What makes a minibinder better against a SnoaL-like domain-containing protein from Hyphomicrobiales?

The target is the SnoaL-like domain-containing protein from Hyphomicrobiales (the sequence may be one domain of it), and the binder is a 65-residue minibinder.

Target sequence: MSGLLRSRDPSIVDELWSDGFRLVGSEVGEMATSREQLVALFRKLFTRTVRYAFDFPIVEVDVDGNVAWLFAEGALLADDGEKSERLPYRLTAVFTFADERWRWRLFSGAEPAPSLEAP

Starting binder sequence: MSEPEKFAEALKEAIEILSKVAREGRFISRSDARKALRAFRKKDPPGVDVLKSLLVLLAGIPVDN

Predicted starting complex, target first:
Amino acid sequence: MSGLLRSRDPSIVDELWSDGFRLVGSEVGEMATSREQLVALFRKLFTRTVRYAFDFPIVEVDVDGNVAWLFAEGALLADDGEKSERLPYRLTAVFTFADERWRWRLFSGAEPAPSLEAP
Amino acid sequence: MSEPEKFAEALKEAIEILSKVAREGRFISRSDARKALRAFRKKDPPGVDVLKSLLVLLAGIPVDN
Repeated sequence: MSGLLRSRDPSIVDELWSDGFRLVGSEVGEMATSREQLVALFRKLFTRTVRYAFDFPIVEVDVDGNVAWLFAEGALLADDGEKSERLPYRLTAVFTFADERWRWRLFSGAEPAPSLEAP
Repeated sequence: MSEPEKFAEALKEAIEILSKVAREGRFISRSDARKALRAFRKKDPPGVDVLKSLLVLLAGIPVDN
């Protein structure tokens, strides 16, 4: 089982990665700007025992020529078997169409900052 | 409808299908992911790999087809 998951990591990265792609996560230092960084990120994702869901009541996908973009806003849900979290989340993604395929150009996920109301 | 517009509409609908999982109080399973992929493929756009990658990035679910 684990060997099969390891063999899948390079395949999914090649589907996602192209020159110029950038992934920005919501945590400090969570960024991938190289194929190797993306591989490391997927390996971390595949070893997690967390279950996920998302609820995006706002979803917009628009296109102009060979460019498409996605904006989604709502929440991410995560459960590690002991507790569940609901985190506000915004996703921005950009895709370009080339060689008869849509390819990722940008993945940017962000947690909105809390208001300036301090405890 | 143009091919880029089919991609955009199919991607939006797939995300909406997956969002219903959370509204039903559940976490996304491989079965949920396959359902979203089937809905996407009905519009026959060239971007199924985008949805597969999104499922990995947001839900940690690699889906082979």

The structures here are computed models, and whether each change helped or hurt binding is likewise a computed prediction that no experiment has checked.

The first candidate carried L57R, a replacement on the binder's third helix. In the starting design, which was the first incumbent, L57 sat among the target's L16, L23, F42, W104 and F107, a largely greasy pocket. The candidate underperformed in silico by a wide margin, so the starting design stayed. The modelled R57 formed salt bridges with target D9 and E15, hydrogen-bonded to S11 and packed against I12, but the whole binder shifted its pose. Probably the new polar contacts did not repay the loss of a nonpolar side chain from a nonpolar pocket.

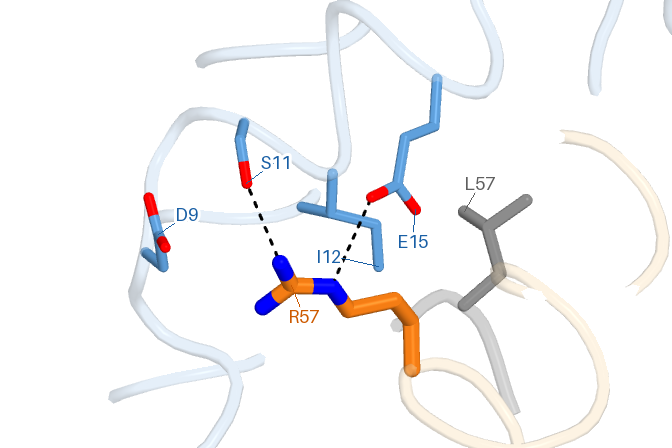
Close-up of L57R, with the old binder laid onto the new pose and target residues D9, S11, I12 and E15 drawn; the old side chain is gray, the new one orange and the target's residues blue. These views use one predicted model apiece and draw its polar contacts as dashes; the description keeps to bonds found in a majority of the models.

Next came V50F, also on helix 3. V50 lay against target F95, W102 and W104. Predicted affinity decreased. F50 still touched those same aromatic residues, while its binder neighbors D49 and S53 lost their packing on E15 and W104. A likely reason is size: the valine already filled the space, and a bulkier ring disturbed what surrounded it. The starting design remained the incumbent.

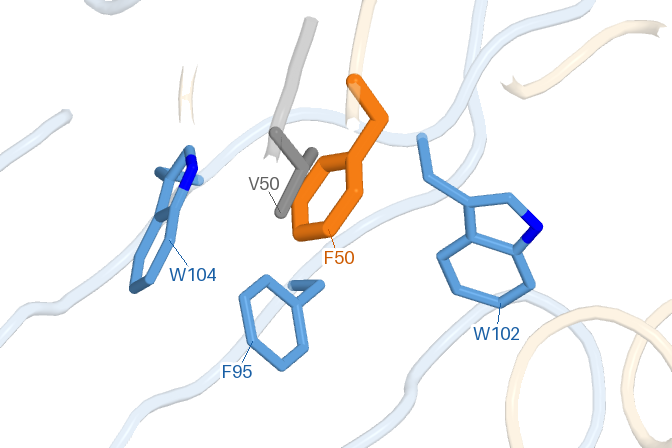
Close-up of V50F, with target residues F95, W102 and W104 drawn.

R26E changed a loop residue between the binder's first two helices. R26 made only marginal contact with target A53. The candidate came out behind in the prediction, and the incumbent was kept. E26 had no lasting contact of its own. Nearby, binder L18 lost its packing on target F54, and F27 gave up L77 and A78 while picking up A53. The contacts at position 26 itself do not explain the drop.

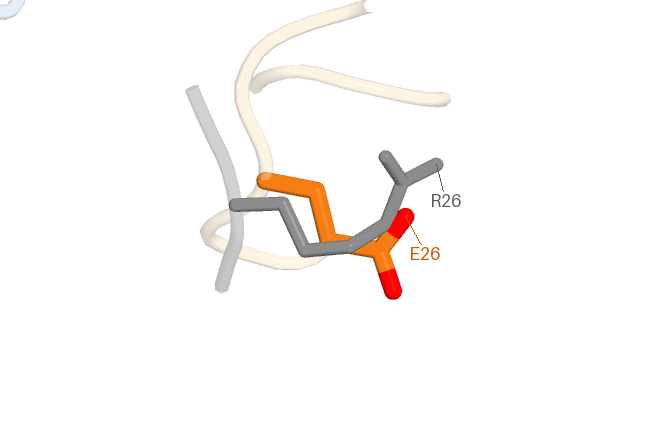
Close-up of R26E, with no target residue close enough to be drawn.

R30K swapped one positive side chain for another on helix 2, at a position where R30 had no steady contact with the target. Even so, this candidate underperformed in silico, and the starting design held its place. K30 touched nothing steadily either. Some contacts shifted elsewhere, including the loss of binder L18 from target F54, but nothing at the site accounts for the result.

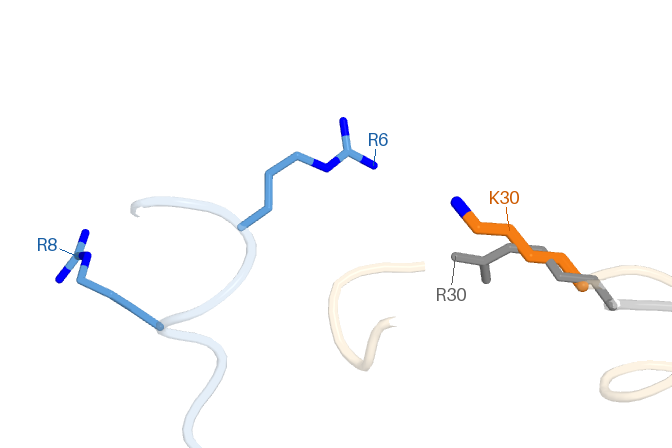
Close-up of R30K, with target residues R6 and R8 drawn.

D49P was a replacement on helix 3. D49 had a mixed position: it formed a salt bridge with target R101 but also sat close to target E15, which carries the same negative charge. The candidate outperformed the incumbent in silico and took its place, so P49 was carried forward. P49 packed on E15 without any charge, and binder P46 gained a backbone-to-backbone hydrogen bond with W102. Removing the repulsion from E15 may have been worth more than the salt bridge that went with it.

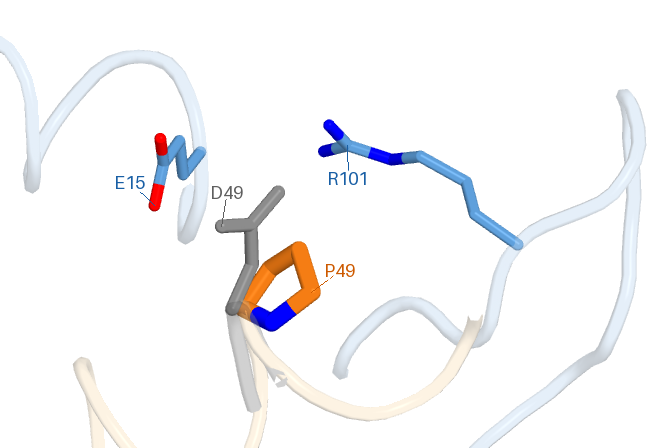
Close-up of D49P, with target residues E15 and R101 drawn.

P49R then tested a positive charge at the same position, where P49 was resting on target E15. Predicted affinity decreased sharply, and the P49 design stayed the incumbent. R49 did form a salt bridge with E15, but it also lay near the like-charged R101, and the pose shifted. With acidic and basic target residues side by side, a charge of either sign probably meets one friend and one foe.

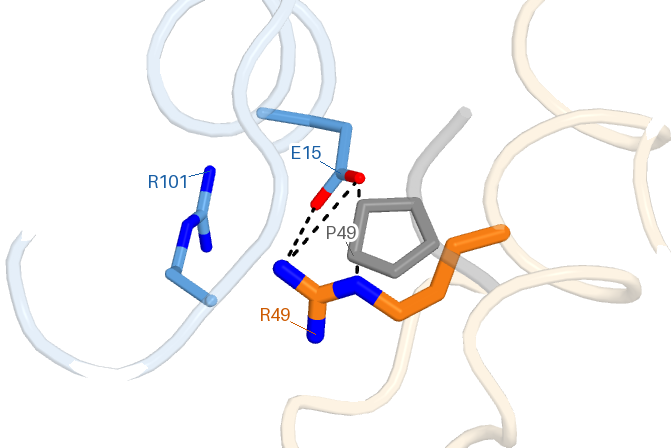
Close-up of P49R, with target residues E15 and R101 drawn.

F7H replaced an aromatic residue on helix 1. F7 packed against target A68, F95 and W102. The candidate came out far behind in the prediction, leaving the incumbent unchanged. The model did not settle on a trustworthy placement for this variant, so its contacts should not be read in detail. The likeliest reason is that histidine is more polar than phenylalanine and suits this nonpolar patch less well.

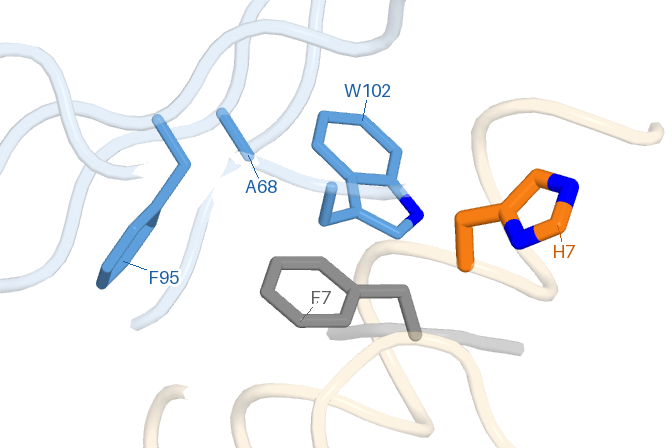
Close-up of F7H, with the variant laid onto the earlier design's pose and target residues A68, F95 and W102 drawn.

V56I was a small enlargement on helix 3, where V56 nestled against target I12, F42 and F46. It underperformed in silico, and the incumbent stayed. I56 touched the same residues, while binder L58 lost its contact with target F56. Both side chains are nonpolar, so the extra bulk is the plausible culprit, perhaps because the pocket was already full.

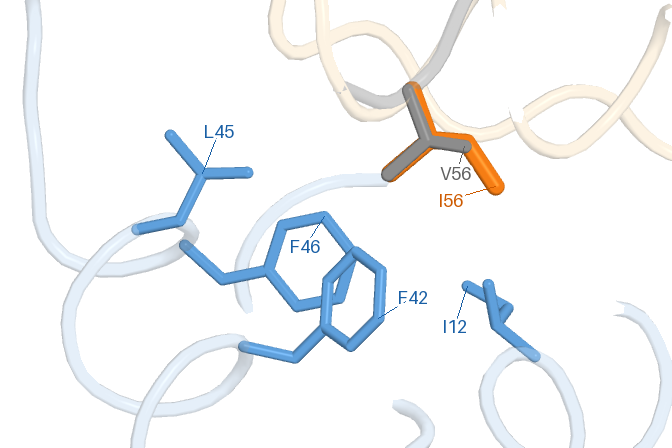
Close-up of V56I, with target residues I12, F42, L45 and F46 drawn.

P62Y fell in the loop near the binder's C-terminus, where P62 packed only on target F46. This candidate came out ahead in the prediction and became the incumbent, now carrying both P49 and Y62. Y62 packed on target I12 and E15 and hydrogen-bonded to E15. Elsewhere, the backbone of V50 gained a hydrogen bond to W104, and L54 reached F54. An aromatic ring with a hydroxyl group can pack and hydrogen-bond at once, which probably suits this mixed spot.

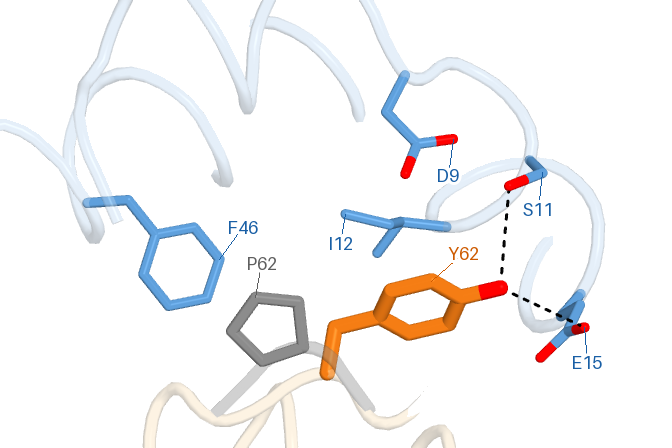
Close-up of P62Y, with target residues D9, S11, I12, E15 and F46 drawn.

Y62N kept a polar side chain at that position but removed the ring. The residue it replaced, Y62, was packing on I12 and E15 and hydrogen-bonding to E15. Predicted affinity decreased, so Y62 was retained. N62 contacted F46 instead, as the original proline had, and the link to E15 was gone. Polarity alone apparently does not replace the tyrosine.

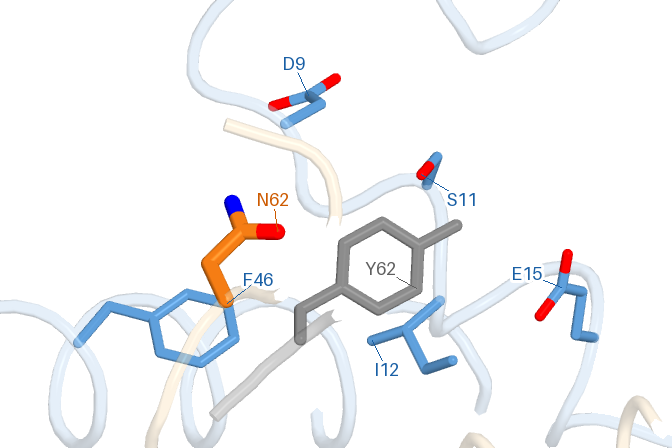
Close-up of Y62N, with target residues D9, S11, I12, E15 and F46 drawn.

S19T added a methyl group on helix 1. S19 packed on target D55, and its side chain hydrogen-bonded to the backbone of F56. The prediction put this candidate about level with the incumbent, which was kept. T19 preserved both interactions, as expected of another small hydroxyl residue, while contacts elsewhere were gained and lost.

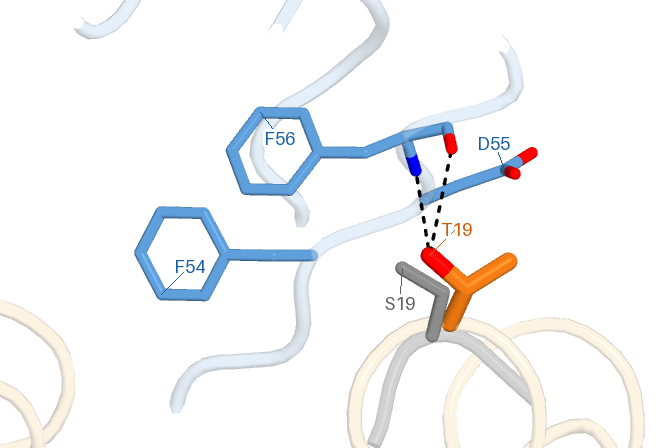
Close-up of S19T, with target residues F54, D55 and F56 drawn.

S53W placed a large aromatic residue on helix 3, where S53 had packed on target L16 and W104. Predicted affinity was essentially unchanged, and the incumbent remained. W53 spread over I12, E15, L16 and F42 but no longer touched W104, while binder P46 lost F97 and V56 lost I12. The new surface may simply have been offset by these losses.

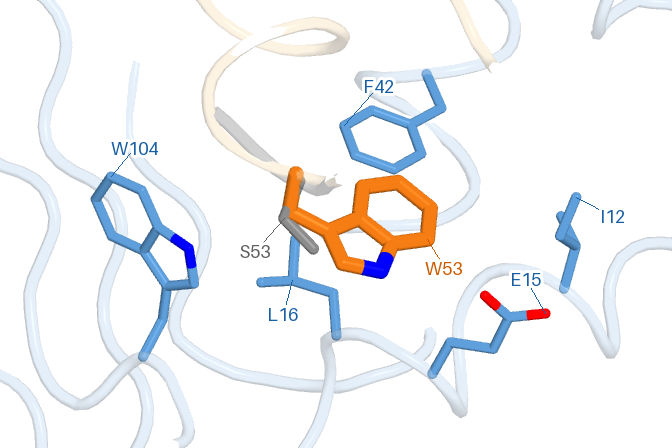
Close-up of S53W, with target residues I12, E15, L16, F42 and W104 drawn.

L54D put a negative charge on helix 3 in place of a leucine that packed on target F54 and W104. The candidate underperformed in silico by a wide margin, and L54 stayed. D54 had no steady target contact, the pose shifted, and the backbone hydrogen bonds from P46 to W102 and from V50 to W104 disappeared. A charged side chain is a poor substitute for leucine against aromatic residues, which likely explains much of the fall.

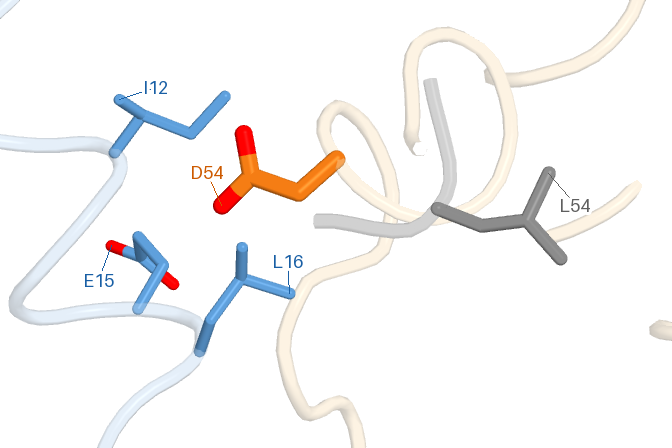
Close-up of L54D, with the old binder laid onto the new pose and target residues I12, E15 and L16 drawn.

R26W returned to the loop position where R26 only grazed target A53. It came out far behind in the prediction, so R26 was kept. W26 found no steady contact, and once again binder L18 lost F54 while F27 lost L77 and A78. Neither an acidic nor a large aromatic residue was favored here, though direct contacts do not say why.

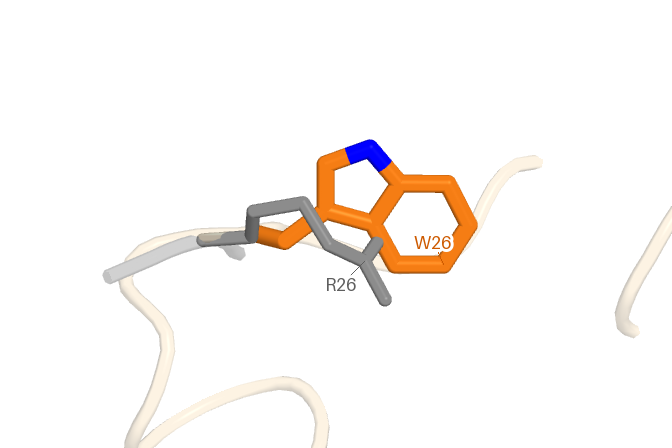
Close-up of R26W, with no target residue close enough to be drawn.

S19A removed the hydroxyl from S19, which had been packing on D55 and hydrogen-bonding to the backbone of F56. The candidate finished roughly even with the incumbent, which was retained. A19 packed on F54 instead, and the hydrogen bond was lost. That bond therefore seems to contribute little to the predicted ranking.

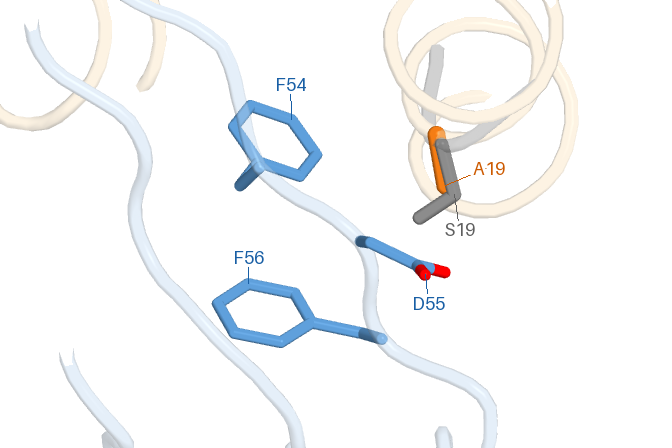
Close-up of S19A, with target residues F54, D55 and F56 drawn.

S31E introduced a negative charge on helix 2, where S31 had no steady contact with the target. The prediction showed no meaningful difference, and the incumbent stayed. E31 made no steady contact either, which fits a position away from the interface.

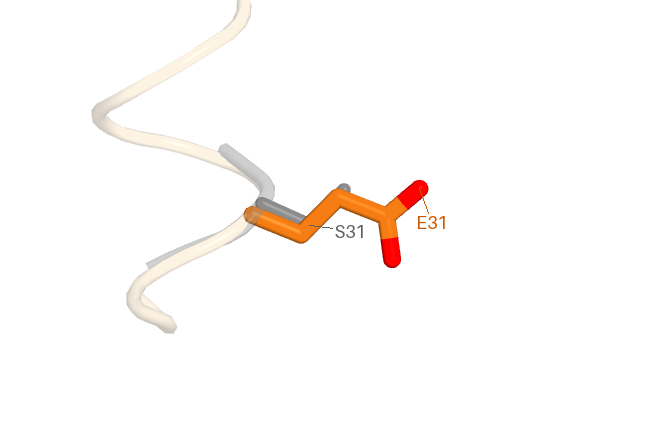
Close-up of S31E, with no target residue close enough to be drawn.

The overall best design is therefore the starting binder with D49P + P62Y, predicted to be far better than the start.

Final binder sequence: MSEPEKFAEALKEAIEILSKVAREGRFISRSDARKALRAFRKKDPPGVPVLKSLLVLLAGIYVDN

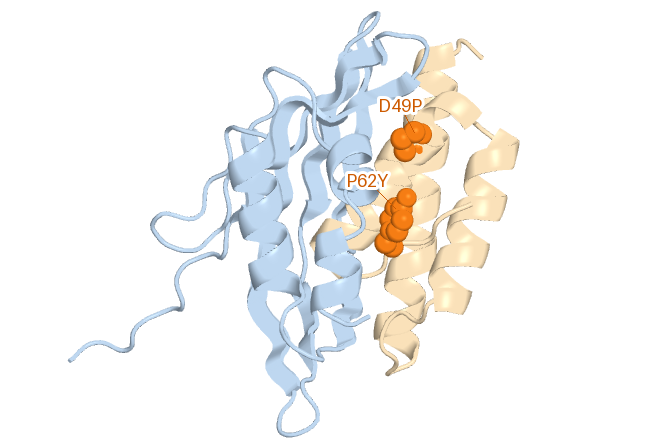
The whole final complex, with the target pale blue, the binder pale orange and the side chains that differ from the start shown as orange spheres.

For this target, the predictions favor a binder with a nonpolar face. Binder F7, V50, L54, V56 and L57 carry much of it, meeting target residues such as F42, F95, W102 and W104. Position 7 wants an aromatic, nonpolar side chain rather than histidine, while 54 and 57 want leucine rather than a charge. Positions 50 and 56 favor valine over the larger residues tried. Near target E15 and R101, position 49 does best uncharged: proline was preferred to both aspartate and arginine. Position 62 favors tyrosine, which packs and hydrogen-bonds near E15, over proline or asparagine. Positions 19, 31 and 53 tolerated the replacements tried. Arginine is best kept at 26 and 30, although the contacts leave the reason open. Above all, avoid burying charge in the greasy pockets, and do not assume that a new salt bridge or a larger side chain will pay for what it displaces.